The target is a protein from Pleomorphomonas, annotated as containing a lysozyme inhibitor LprI-like N-terminal domain, and the sequence here may cover only part of it. The site is mostly helical, with exposed hydrophobic side chains and small glycines and alanines, flanked by charged residues.

Target sequence: MEMPMRGFLAFCLAMVIGGVAQAQDGNPAEPTDADRQKIAECVASAPHENVSPLGCIGMVSDPCLAEPDNESTPMMAACLEREAAIWDERLNDDYQALIDRLDKTEAAKLRDSQRAWLAVRDATCDIEGSFWQGGTGYGGAIAGCMLRETGARDISLVALRTYLDQ

Starting binder, an 87-residue miniprotein: GVAFLLRLLKKLPKELRKDLREVFKPPEKSYDEIAEEVIEVVKKFIKKAKSKEERDFISFVGYFLHRAVKGGDEDAVKKIYEALAED

At the outset, the binder's first helix meets the target's Leu65, Ala66 and Glu71. Its third helix lies against the target's Phe131 and Trp132, and its fourth stretches from the target's Thr73 and Met76 to Arg148.

All structures and shifts in binding here come from computation, not experiment. Each trial alters the incumbent, the best binder so far.

Trial 1. What does Gly1Arg do at the binder's N-terminus?

Prediction: The change is neutral. Glycine only grazes the target's Asp62, whereas arginine forms a salt bridge with it. An ion pair at an exposed chain end may gain little over contact with water. The incumbent stays.

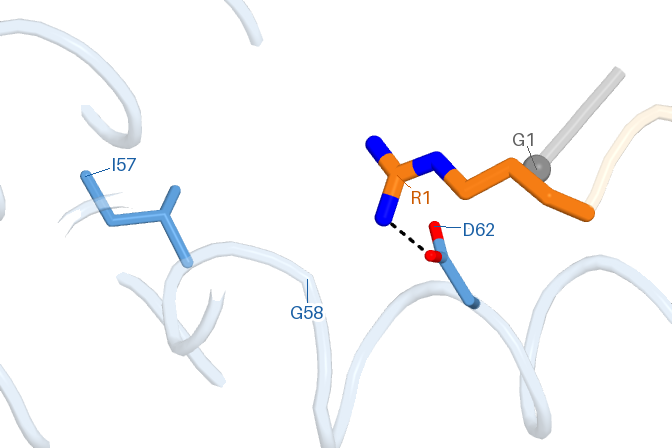
Gly1Arg near the target's Ile57, Gly58 and Asp62, with the old side chain gray, the new one orange and target residues blue. The close-ups each come from a single predicted structure, whose polar contacts are dashed; the discussion ignores those that don't recur across predictions.

Trial 2. How does Phe4Met fare in the first helix?

Prediction: Affinity decreases sharply. Phenylalanine packs against the target's Leu65, and methionine, though also hydrophobic, is more flexible and may suit that patch less well. The variant cannot be placed reliably on the target, so no new contacts explain the drop. Phe4 stays.

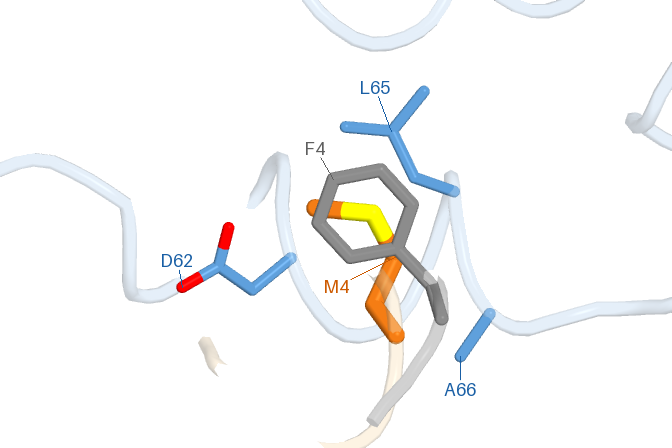
Phe4Met beside the target's Asp62, Leu65 and Ala66.

Trial 3. What follows from Phe60Leu in the fourth helix?

Prediction: The modelled interface improves. Phenylalanine touches the target's Thr73, Met76, Ala77 and Gly140, and leucine keeps all but Ala77. Along the same helix, the binder's Tyr63 gains a hydrogen bond to the target's Arg148. The smaller side chain may let the helix settle more comfortably. Leu60 is carried forward.

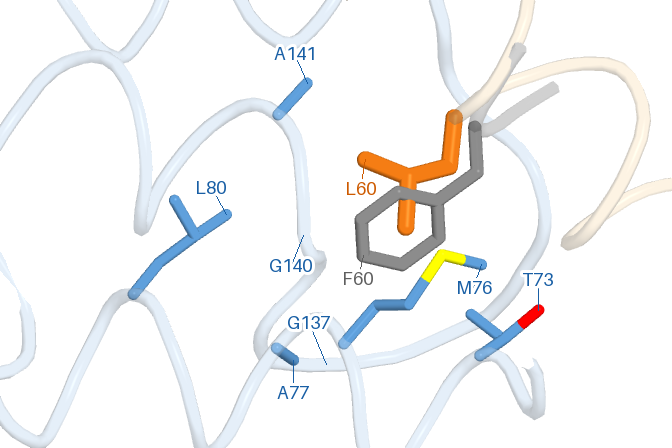
Phe60Leu among the target's Thr73, Met76, Ala77 and Gly140.

Trial 4. What about Lys11Arg, Lys43Ile and Tyr63Ser together?

Prediction: This variant comes out far behind. Arg11 preserves the salt bridge to the target's Glu71 and adds a backbone hydrogen bond, but Ile43 largely loses lysine's packing on the target's Phe131. Ser63 still touches the target's Trp132 and Ala141, yet reaches neither Gly144 nor Arg148. Losing tyrosine's reach is a plausible cause, though not an isolated one. None is kept.

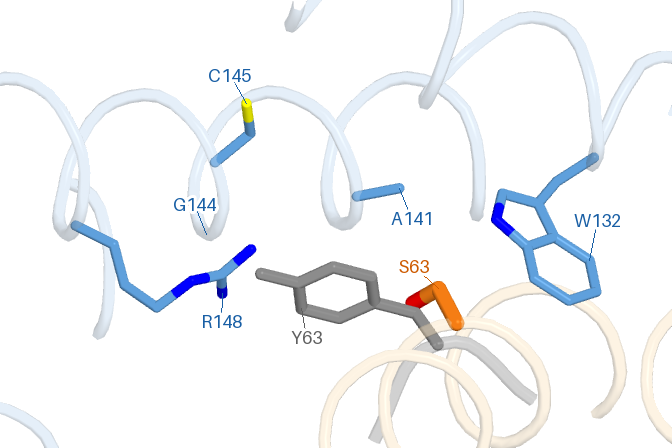
Tyr63Ser with the target's Trp132, Ala141, Gly144 and Arg148.

Trial 5. How do Gly1Arg, Ile39Leu and Arg67Gln work in combination?

Prediction: Affinity increases. Arg1 pairs with the target's Asp62 and hydrogen bonds to its Ile57 backbone. Leu39 covers the target's Phe131 and Trp132, as isoleucine did. At binder position 67, a positive charge beside the target's Arg148 gives way to a neutral amide that hydrogen bonds to it. Relieving that repulsion is an appealing explanation, especially as Gly1Arg alone was neutral, but the credit belongs to the set. All three join the incumbent.

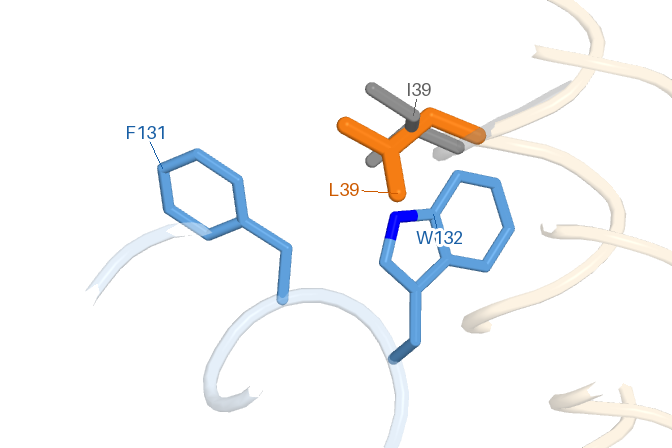
Ile39Leu against the target's Phe131 and Trp132.

Trial 6. What happens with the reversal Leu60Phe?

Prediction: A weaker binder is expected. Leucine now rests on the target's Met76 and Gly140, and phenylalanine adds Thr73 and Leu80. However, the binder's Phe4 loses the target's Ala66, and its Phe64 loses the target's Leu65. The ring may win local contacts at its neighbours' expense. Leu60 remains, now favored in both directions.

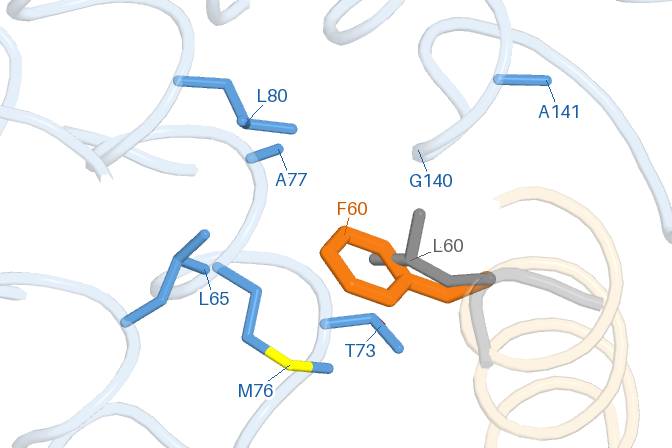
Leu60Phe among the target's Thr73, Met76, Leu80 and Gly140.

Trial 7. Where do Arg7Leu and Gln67Tyr lead?

Prediction: The modelled interface deteriorates badly. Leu7 packs on the target's Ala66 in place of arginine's hydrogen bond to that backbone. Tyr67 trades glutamine's hydrogen bond with the target's Arg148 for packing against it, and bonds to the target's Glu128 instead. These polar edges may be poor places for greasier side chains, but the contacts do not clearly explain so large a loss. Both changes are dropped.

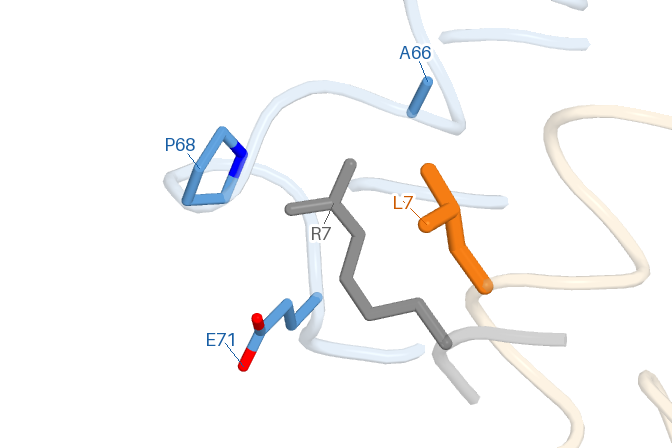
Arg7Leu near the target's Ala66, Pro68 and Glu71.

Trial 8. What is the effect of Arg1Phe, Leu8Glu and Asp56Asn?

Prediction: The set is strongly deleterious, and no dependable binding arrangement emerges. In the incumbent, Arg1 pairs with the target's Asp62, Leu8 packs on its Met76, and Asp56 sits against its Thr73. Glu8 would put a charge on a hydrophobic contact near the target's acidic Glu71, a reasonable but unproven suspect. The incumbent stands.

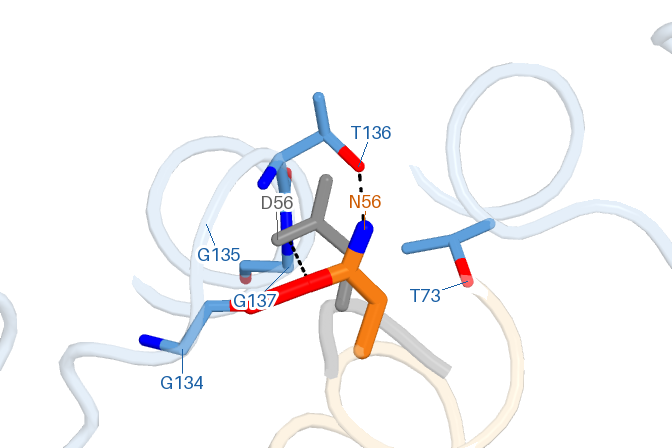
Asp56Asn by the target's Thr73 and the stretch from Gly134 to Gly137.

Trial 9. How does the binder respond to Arg7Lys, Val38Asp and Asp56Arg?

Prediction: It falls far behind, and its position on the target is uncertain. Lys7 shortens the side chain that bonded to the target's Ala66 backbone. Asp38 puts a charge where valine brushed the target's Trp132, and Arg56 adds bulk and reverses the charge beside the target's Thr73. Any of these could be responsible, and none is retained.

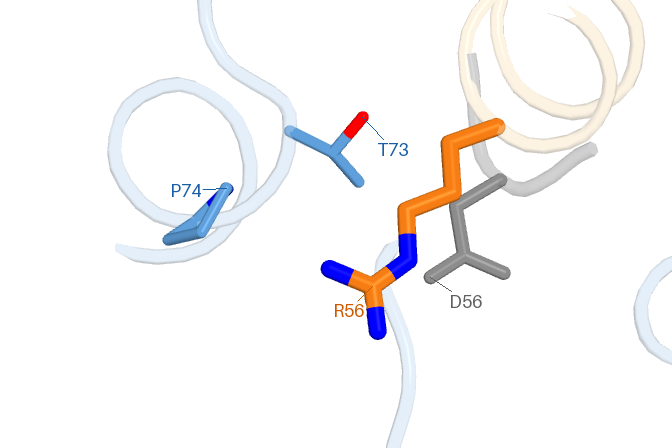
Asp56Arg, laid onto the earlier design's pose, beside the target's Thr73 and Pro74.

Trial 10. What comes of Arg7His with Ser59Gly?

Prediction: The pair is expected to make a stronger binder. His7 gives up the hydrogen bond to the target's Ala66 backbone and only skims its Glu71. Gly59 likewise surrenders serine's bond to the target's Trp132 backbone. Meanwhile, the binder's Ile46 regains packing on that tryptophan, lost in trial 5. Removing the serine side chain might let the tryptophan nestle better, but the contacts explain the gain only weakly. Both changes are carried forward.

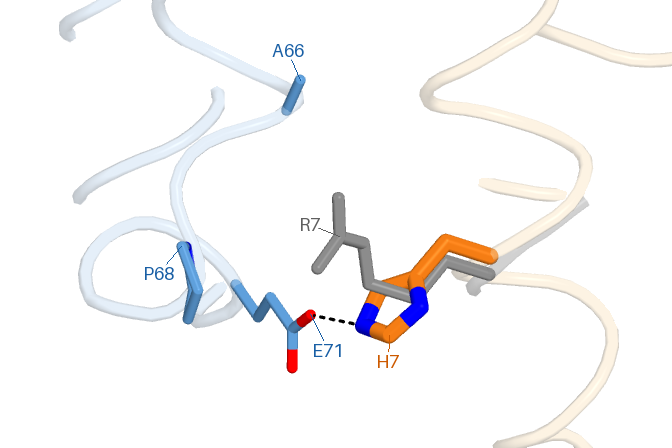
Arg7His near the target's Ala66, Pro68 and Glu71.

Trial 11. What do Val42Met, Phe57Tyr and Leu60Ile bring?

Prediction: Affinity decreases. Met42 still packs on the target's Trp132, and Tyr57 on its Thr73 and Met76. Ile60 keeps the target's Met76 and Gly140 but misses Thr73, which leucine touches in this incumbent. Isoleucine branches closer to the backbone and may fit less well, although either companion change could contribute. The incumbent is unchanged.

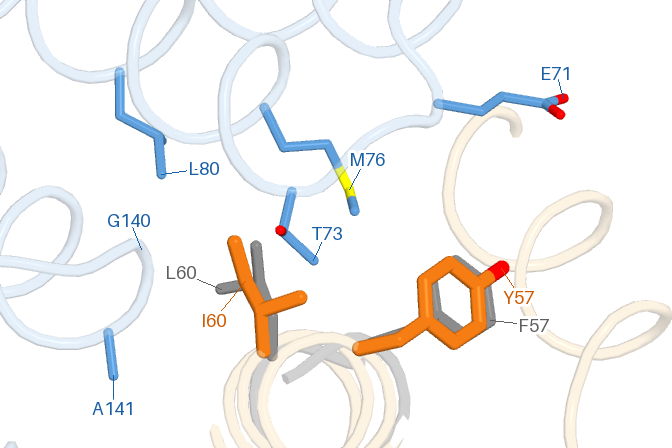
Leu60Ile and Phe57Tyr with the target's Thr73, Met76 and Gly140.

Trial 12. How do Arg1Gly, Phe57Tyr and Phe64Leu compare with the incumbent?

Prediction: They come out behind. Arg1 was by now only brushing the target, so glycine removes little contact. Tyr57 holds the target's Met76 but lets go of Thr73. Phe64 had packed on the target's Leu65 and Leu80, while leucine finds no lasting contact, suggesting that this spot needs the ring's reach. The changes are set aside.

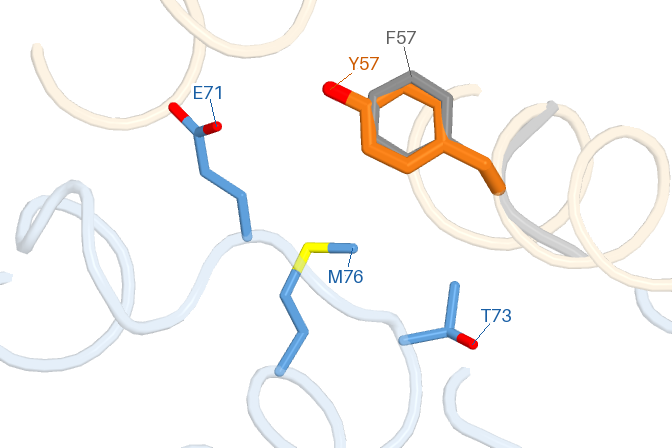
Phe57Tyr beside the target's Glu71, Thr73 and Met76.

Trial 13. What if Phe4Ala accompanies His7Arg?

Prediction: The modelled interface deteriorates. Ala4 still touches the target's Leu65 and Ala66, but offers much less hydrophobic surface. Arg7 restores the hydrogen bond to the target's Ala66 backbone and a salt bridge with its Glu71, while the binder's Phe57 loses the target's Thr73. The polar gains may fail to repay the lost packing, though the two changes cannot be separated here. Neither is adopted.

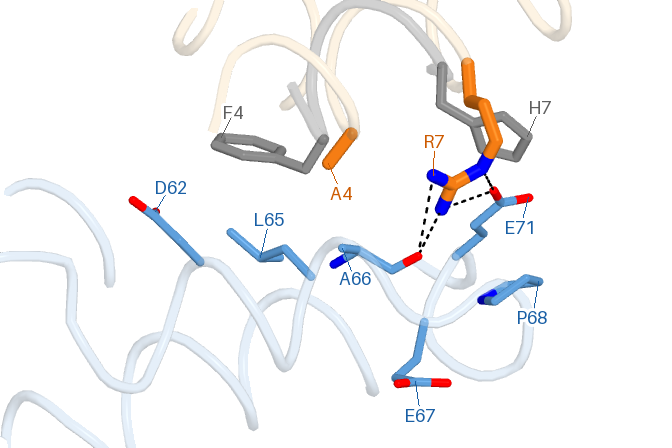
Phe4Ala and His7Arg along the target's Leu65, Ala66 and Glu71.

Trial 14. What results from Arg1Tyr, His7Gly and Tyr63Met?

Prediction: Affinity drops steeply, with no trustworthy placement on the target. Arg1 and His7 made only glancing contacts. Tyr63, by contrast, packed on the target's Trp132, Ala141 and Gly144, and hydrogen bonded to its Arg148 and Cys145 backbone. Methionine has neither ring nor hydroxyl, making it the leading suspect, though Gly7 could also loosen the first helix. The incumbent holds.

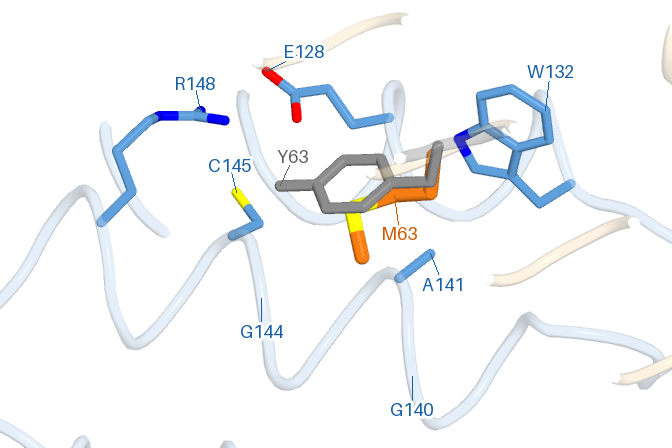
Tyr63Met among the target's Trp132, Ala141, Gly144, Cys145 and Arg148.

Trial 15. How does His66Phe play out in the fourth helix?

Prediction: The change is deleterious. Both rings pack on the target's Trp132, so the contacts offer no explanation. Histidine's smaller, more polar ring may simply suit the spot better. His66 stays.

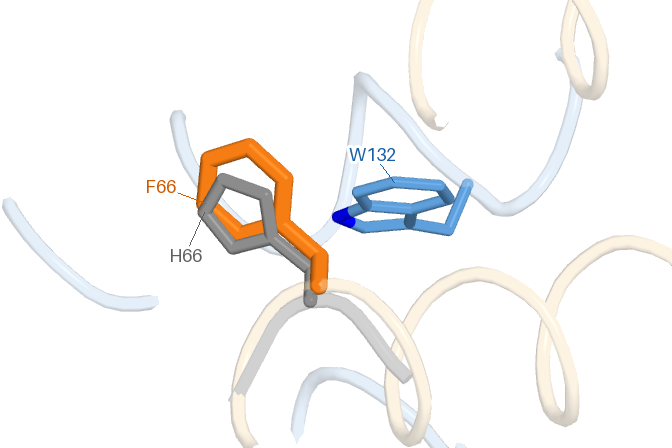
His66Phe against the target's Trp132.

The best design overall comes from trial 10 and is predicted to bind far better than the starting binder, with a confidently modelled interface. It carries Gly1Arg, Arg7His, Ile39Leu, Ser59Gly, Phe60Leu and Arg67Gln.

Final binder: RVAFLLHLLKKLPKELRKDLREVFKPPEKSYDEIAEEVLEVVKKFIKKAKSKEERDFIGLVGYFLHQAVKGGDEDAVKKIYEALAED

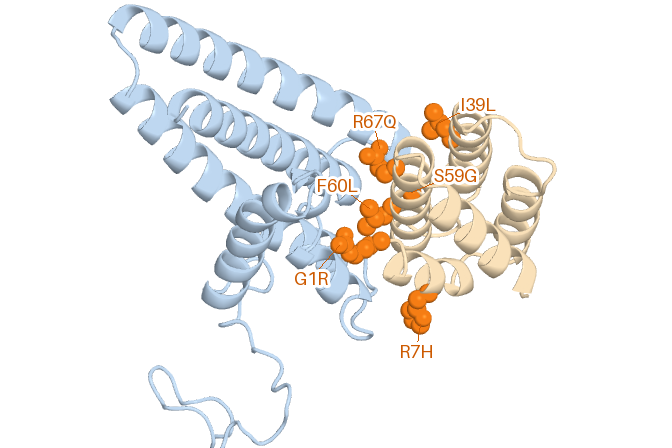
The whole final complex, with the target pale blue, the binder pale orange and side chains that differ from the start as orange spheres.

For this target, the predictions favor well-fitted hydrophobic packing. The target's Trp132 is surrounded by the binder's Val38, Leu39, Val42, Ile46, Tyr63 and His66. The target's patch of Leu65, Met76 and Leu80 is covered by the binder's Phe4, Leu8, Phe57, Leu60 and Phe64.

Single changes give the clearest preferences in the binder: phenylalanine over methionine at 4, leucine over phenylalanine at 60, and histidine over phenylalanine at 66. Grouped changes more tentatively favor a large aromatic at 64, tyrosine at 63 for both packing and hydrogen bonding, and a compact, neutral hydrogen-bond acceptor at 67 facing the target's Arg148. The binder's Lys11 supplies a salt bridge to the target's Glu71.

The predictions argue against extra bulk at 60 and, less directly, against charges on hydrophobic contacts or a positive side chain beside the target's Arg148. Nor do they reliably reward more salt bridges and hydrogen bonds at the edge of the site, where fit appears to matter more.